Interviewer: How does a small helical protein grip a surface where exposed hydrophobic side chains lie among flexible, positively charged lysines? That is the problem posed by this site on aspartyl/glutamyl-tRNA(Asn/Gln) amidotransferase subunit B from an Omnitrophica bacterium.

The target sequence is: MAKDILVEMIETGKSPQEIVRQKGLSQISNSDEIEKIVDKVIEENTKSVSDFKNGKEKAIIFLVGQVMAKTKGKANPKMVNEVLRKKLSKGG

The starting binder, with 88 residues, is: SRLSRRERAEVLEERIDEAVDLGLEDGPEELLEAVDELLEEYLSEERRAEVREYIEAGKRAVEEAGDDEERRIDAIFFLEGVLYAALL

Folding the sequences together gives this model.
Amino acid sequence: MAKDILVEMIETGKSPQEIVRQKGLSQISNSDEIEKIVDKVIEENTKSVSDFKNGKEKAIIFLVGQVMAKTKGKANPKMVNEVLRKKLSKGG
Amino acid sequence: SRLSRRERAEVLEERIDEAVDLGLEDGPEELLEAVDELLEEYLSEERRAEVREYIEAGKRAVEEAGDDEERRIDAIFFLEGVLYAALL
């Protein structure tokens, strides 16, 4: 994949992130898609979710990372943080 | 700070994007070095200690991915998210 990225960079002039984002999840332009991905991350990472709800505020850092990995950088990390905080503040 | 909060955020976002590009283009060692430089430049020692476990998790994920390119890309974006959340 890194080698393929280099070839496409040369052929198109695009940055590595643009190439990866175009090949990853399709455009994440609406909040509904982001919320579905966030729900899945919450479901899959119960320890970090529990830590956050028990007062370990920095545990959200891990969850933001997981969403960014799952979206291959297509999600806006500021929006991801906002959605995560909103969902986790509801108590579950 | 000497920059406004908005200007600082814009600079940090650009620096994080550049670090991710280094990891995708040049490989993991350059990304990991850029991560350390960003944390040292922008966070106090106390703040670095508070986020250390998450930074180390991201570094470990990048290192453990090895030649598995799918895992490596996932780990790089995991670390991007961690950097964003820790710095911004």

Designer: Every structure and effect here comes from computation, not experiment. The binder initially sets Val51, Tyr54, Phe78, Val82 and Ala85 against the target helix bearing Ile61 and Phe62, with salt bridges around the edges. Each step mutates the template, meaning the best design so far, and is compared with it.

Interviewer: Take the binder mutations Glu53→Gln and Glu80→Pro. Is binding stronger or weaker?

Designer: Much weaker, by prediction, so the template stays. Glu53 and Glu80 form salt bridges with the target's Lys56 and Arg21. Both charges go, and proline probably disturbs the fourth helix. The variant has no reliable placement, so its contacts are unknown.

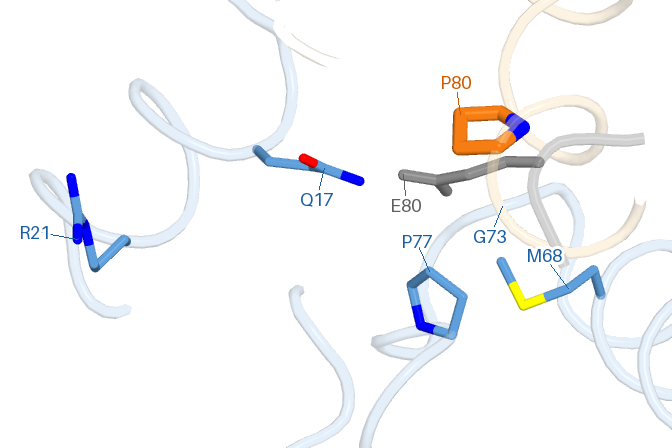
Glu80→Pro near target Arg21 and Met68, with the old side chain gray, the new one orange and target residues blue. Dashes in these pictures mark polar contacts in a single prediction; the discussion ignores those that don't recur across predictions.

Interviewer: Is the variant with Asp17→Glu and Leu24→Met worth pursuing?

Designer: Yes, it is predicted to bind better and becomes the template. Both sit in the binder's first helix. Position 17 only grazes the target's Arg21 either way, while Met24 gives up leucine's contact with target Val20. The binder shifts position, but these contacts don't explain the gain.

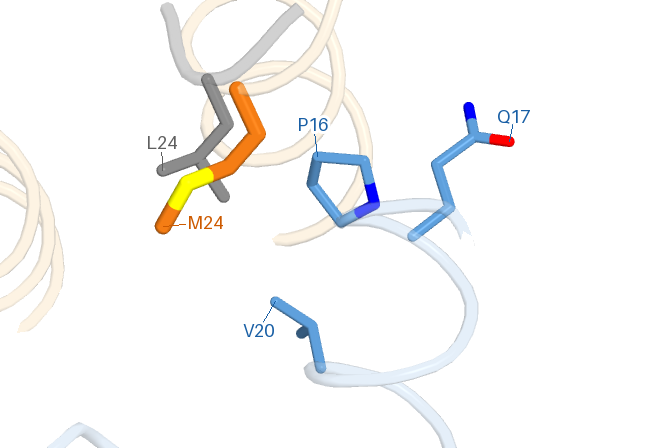
Leu24→Met with target Pro16, Gln17 and Val20.

Interviewer: Do Phe77→Trp and Phe78→Ile tend to improve or spoil binding?

Designer: They spoil it badly in the model, leaving no trustworthy complex. On the fourth helix, Phe77 lies against the target's Lys72 and Gly73, and Phe78 covers its Phe62, Gly65 and Gln66. Glycines leave room for flat rings to approach the backbone, a fit that a larger ring or a branched side chain may upset.

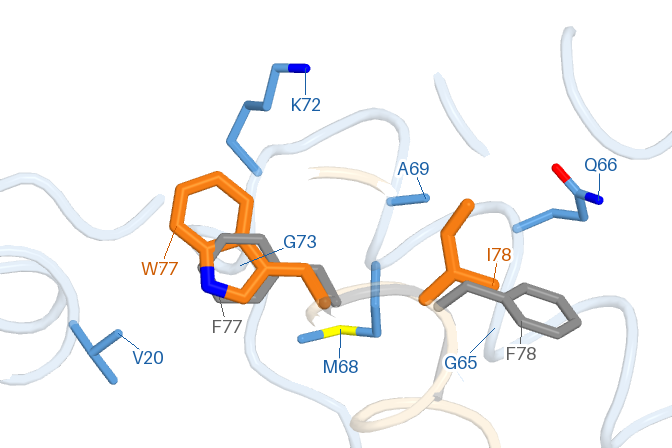
Phe77→Trp and Phe78→Ile overlaid on the template's pose, near target Gly65, Gln66, Lys72 and Gly73.

Interviewer: How do Met24→Asp and Val82→Ile change binding?

Designer: They sharply erode predicted binding, and no dependable arrangement emerges. Met24 has no consistent partner, while Val82, on the fourth helix, touches the target's Ile61. An extra carbon could crowd that contact, or aspartate, a poor helix former, could unsettle the binder.

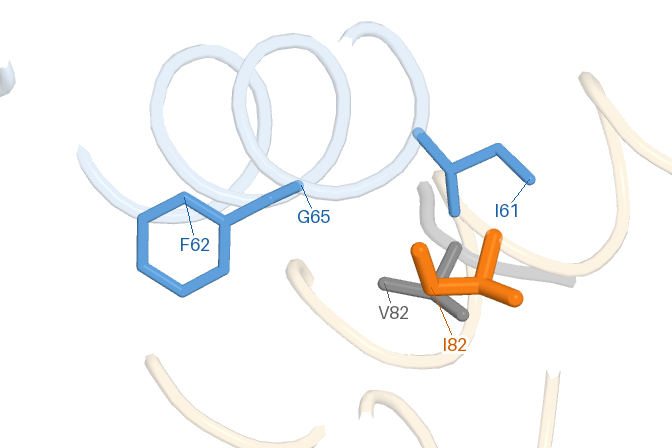
Val82→Ile overlaid on the template's pose, with target Ile61, Phe62 and Gly65.

Interviewer: Are Met24→Ile and Gly81→Ser neutral together?

Designer: No, they are computed to be very detrimental, with no credible docking. Gly81, in the fourth helix, skims the target's Val64, Gly65 and Met68. The helices may pass too closely there for even serine, though the branched residue at 24 could also matter.

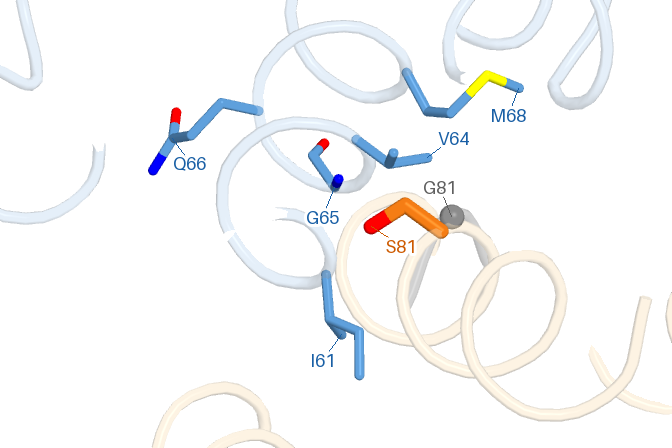
Gly81→Ser overlaid on the template's pose, facing target Val64, Gly65 and Met68.

Interviewer: With Glu70→Asp and Gly81→Met, stronger or weaker?

Designer: Far weaker in the prediction, which cannot place the binder with confidence. Shortening Glu70 may strain its salt bridge with the target's Lys72. Methionine also puts bulk at 81, consistent with the idea that space is scarce there, although neither replacement of that glycine comes alone.

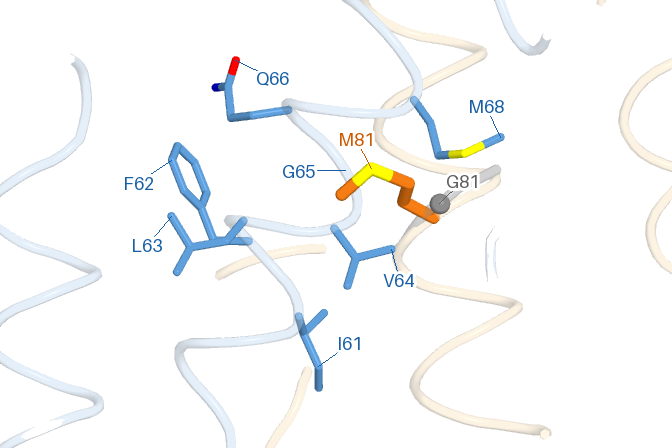
Gly81→Met overlaid on the template's pose, beside target Val64, Gly65 and Met68.

Interviewer: Is Glu50→Tyr with Tyr54→Trp worth pursuing?

Designer: No, expected binding is much worse, and the binder's position becomes uncertain. In the third helix, Glu50 brushes the target's Lys58. Tyr54 nestles among target Lys58, Ala59, Ile61 and Phe62 and hydrogen bonds to the Ala59 backbone. Tryptophan may be too broad for that niche, and the pair also removes an acid near lysines.

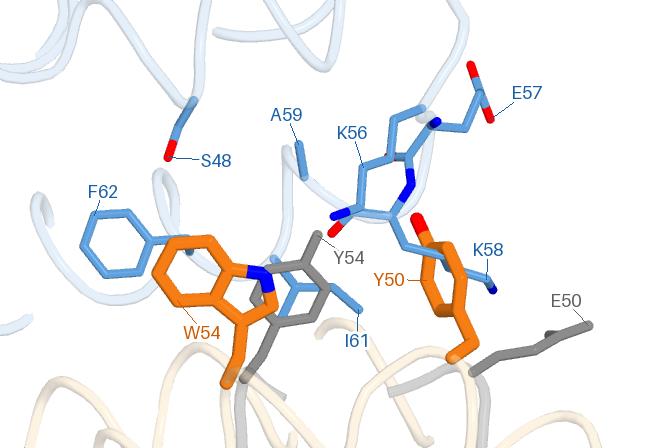
Tyr54→Trp and Glu50→Tyr overlaid on the template's pose, near target Lys58, Ala59, Ile61 and Phe62.

Interviewer: Would Tyr54→Phe and Tyr84→Met improve binding or spoil it?

Designer: They tend to spoil modelled binding, so the template is unchanged. Phe54 keeps tyrosine's neighbors but, lacking the hydroxyl, loses the hydrogen bond to the target's Ala59. Met84, on the fourth helix, still meets target Pro77, and the binder shifts. The loss may reflect the missing hydroxyl or the missing ring against proline.

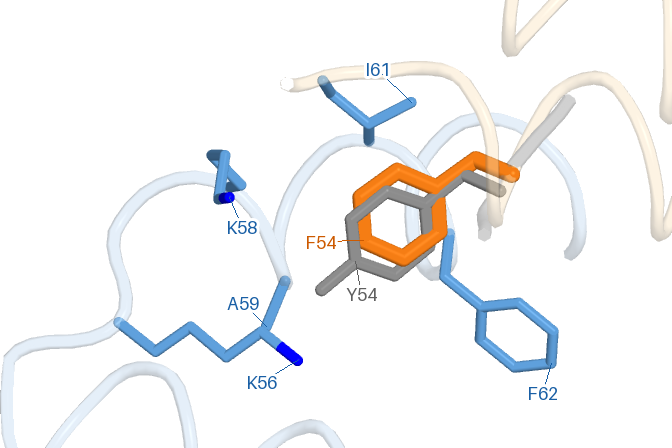
Tyr54→Phe among target Lys58, Ala59, Ile61 and Phe62.

Interviewer: What do Val82→Tyr and Tyr84→Glu do?

Designer: They severely erode computed binding, leaving no convincing complex. Tyrosine is much larger than the valine touching target Ile61, so crowding is again plausible. Glutamate replaces the ring against target Pro77 with a charge, which poorly suits proline's nonpolar face.

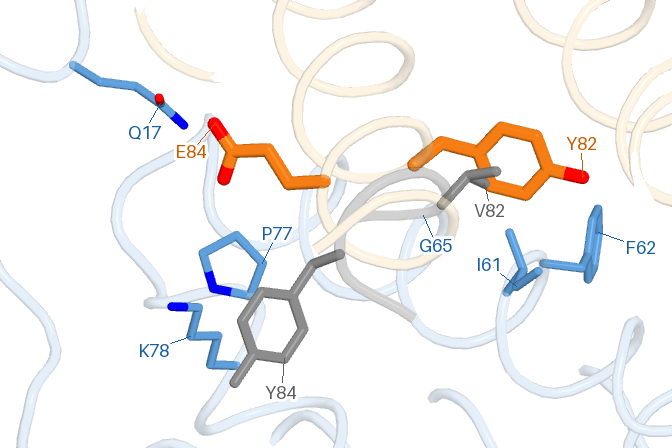
Val82→Tyr and Tyr84→Glu, with target Ile61, Phe62, Pro77 and Lys78.

Interviewer: Is Asp74→Phe with Ala85→Met a neutral change?

Designer: No, it is predicted to be strongly detrimental, with the docking unresolved. Both are in the fourth helix. Phenylalanine cannot keep Asp74's salt bridge to the target's Lys72. Ala85 fits against target Ile61 and Val64, where methionine may simply be too long.

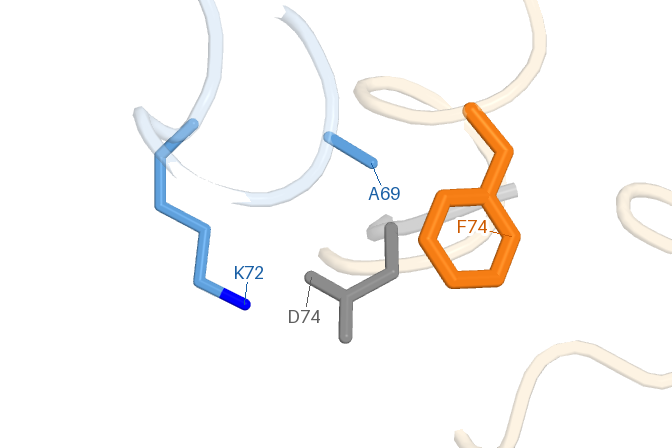
Asp74→Phe overlaid on the template's pose, near target Ala69 and Lys72.

Interviewer: For Glu17→Asp and Val51→Ile, stronger or weaker?

Designer: Stronger, as modelled, and this becomes the template. In the third helix, Ile51 keeps valine's contact with the target's Ile61 and also reaches its Lys58, whose long carbon stem offers nonpolar surface. Position 17 returns to its starting residue, now grazing target Lys23 instead of Arg21, and Met24 gains contact with target Val20. Fuller packing plausibly helps, but the credit belongs to the pair.

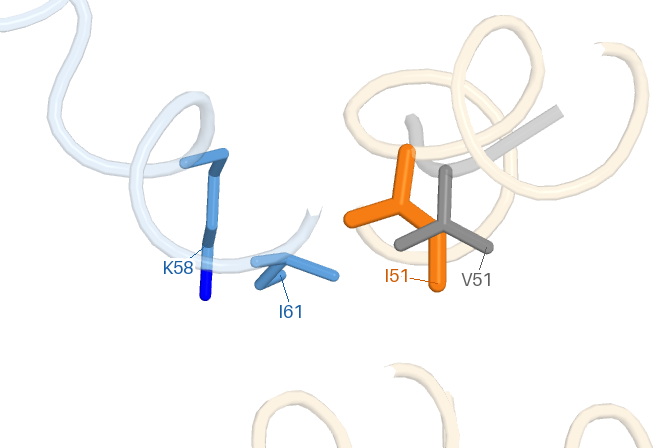
Val51→Ile beside target Lys58 and Ile61.

Interviewer: Is Arg47→Glu with Asp74→Glu worth pursuing?

Designer: Yes, predicted binding improves, and both mutations enter the template. Position 47, in the third helix, has no steady partner before or after, though an acid may suit the nearby target lysines. Glu74 trades aspartate's salt bridge for packing against the target's Ala69 and Lys72, and the binder's Glu70 and Ile73 also close against that lysine. This apparently outweighs losing Met24's contact with target Val20 and Glu80's salt bridge, by now with target Lys23.

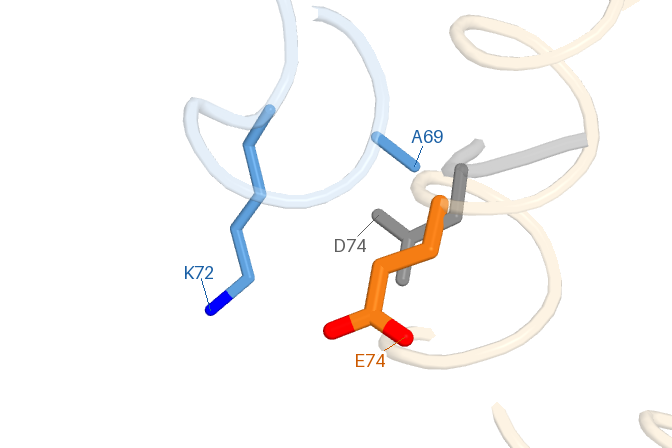
Asp74→Glu beside target Ala69 and Lys72.

Interviewer: Do Glu53→Leu and Phe78→Pro tend to improve or spoil binding?

Designer: They spoil it greatly in the prediction, and no placement is reliable. Leucine forfeits the salt bridge to target Lys56. Proline removes the ring covering target Phe62, Gly65 and Gln66, and probably distorts the helix. Either could be enough.

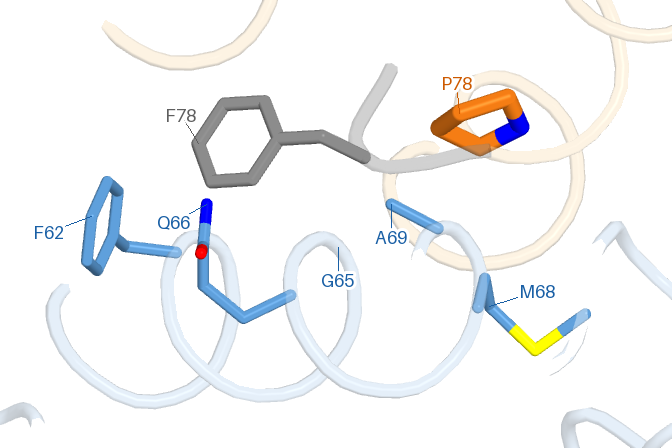
Phe78→Pro near target Phe62, Gly65 and Gln66.

Interviewer: How do Glu10→Ala and Val11→Leu change binding?

Designer: They leave expected binding about as it is, and are not carried forward. These first-helix positions make no lasting contact with the target in either form, which probably explains the indifference.

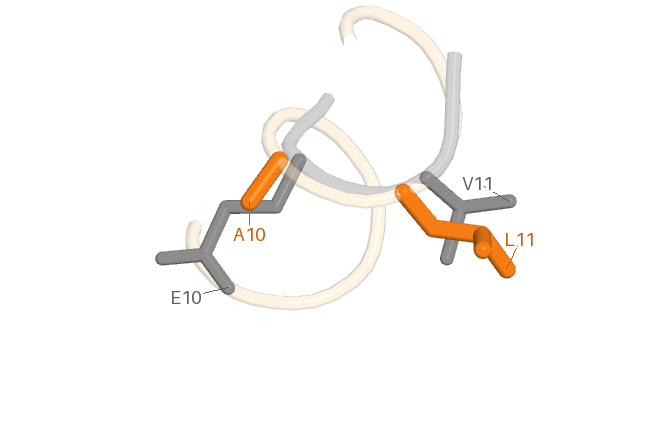
Glu10→Ala and Val11→Leu, with no target residue close enough to draw.

Interviewer: Are Glu50→Asp and Tyr54→Glu neutral?

Designer: No, they are detrimental to computed binding and are set aside. Asp50 turns a glancing contact into a salt bridge with the target's Lys58. But Glu54 keeps only Ile61 and Phe62 of tyrosine's partners. The binder shifts, Ile51 leaves target Lys58, and Glu53 loses its bridge to target Lys56. The new ion pair seemingly cannot repay those losses.

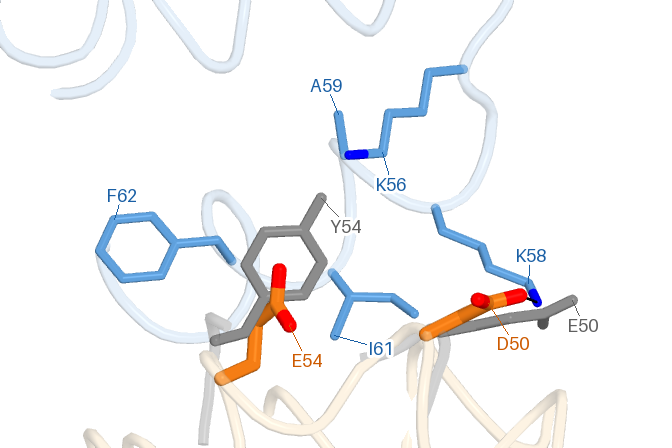
Tyr54→Glu and Glu50→Asp, with target Lys56, Lys58, Ala59, Ile61 and Phe62.

Interviewer: With Glu74→Lys and Phe77→Tyr, stronger or weaker?

Designer: Neither; predicted binding is about equal, so the template stays. Lys74 still lies against the target's Ala69 and Lys72, and Tyr77 keeps phenylalanine's contacts with target Met68, Lys72 and Gly73, though Ile73 loses touch with that lysine. Tolerating a charge reversal suggests that a long, flexible side chain matters more at 74 than its charge.

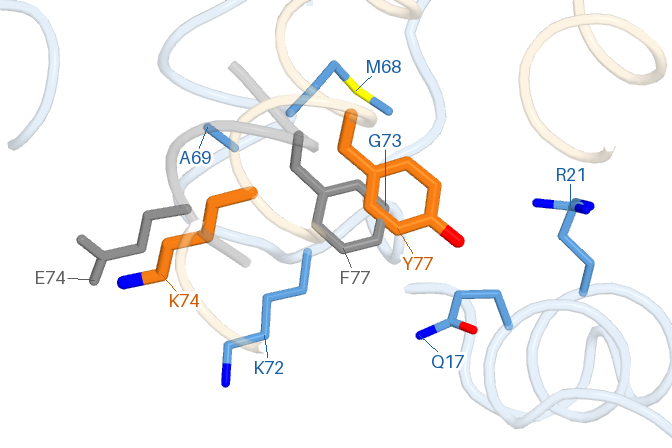
Phe77→Tyr and Glu74→Lys, near target Met68, Ala69, Lys72 and Gly73.

Interviewer: Which design is best overall?

Designer: The one carrying Leu24→Met, Arg47→Glu, Val51→Ile and Asp74→Glu. It is predicted to bind far better than the start, with a confidently modelled interface.

Its sequence is: SRLSRRERAEVLEERIDEAVDLGMEDGPEELLEAVDELLEEYLSEEERAEIREYIEAGKRAVEEAGDDEERRIEAIFFLEGVLYAALL

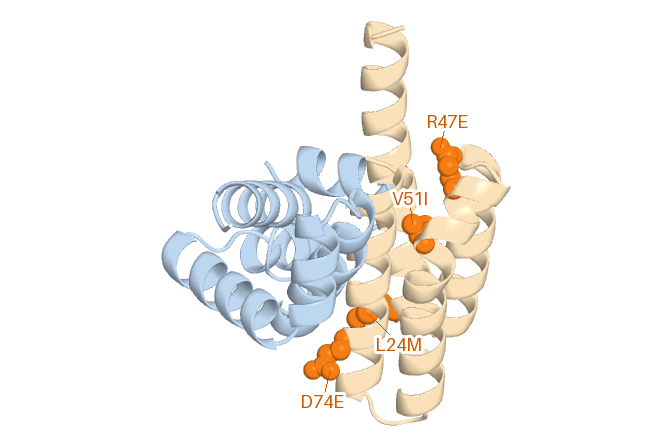
The final complex, with the target pale blue, the binder pale orange and side chains that differ from the start as orange spheres.

Interviewer: What does this target want from a binder?

Designer: The predictions favor a close fit from the third and fourth helices, though paired mutations make each position's preference an inference. They favor binder Tyr54 among target Lys58, Ala59, Ile61 and Phe62, Phe78 over target Gly65, phenylalanine or tyrosine at 77 by target Gly73, and Tyr84 against target Pro77. Between these rings, the binder's Gly81, Val82 and Ala85 appear best kept small.

Around the edge, they favor using the target's lysines for both charge and packing. Binder Glu53 and Glu70 supply salt bridges to Lys56 and Lys72, while binder Ile51 lies against Lys58, and Ile73 and a long side chain at 74 lie against Lys72. They disfavor prolines within the fourth helix, added bulk at 81, 82 or 85, tryptophan at 54 or 77, and exchanging an interface ring for an acid.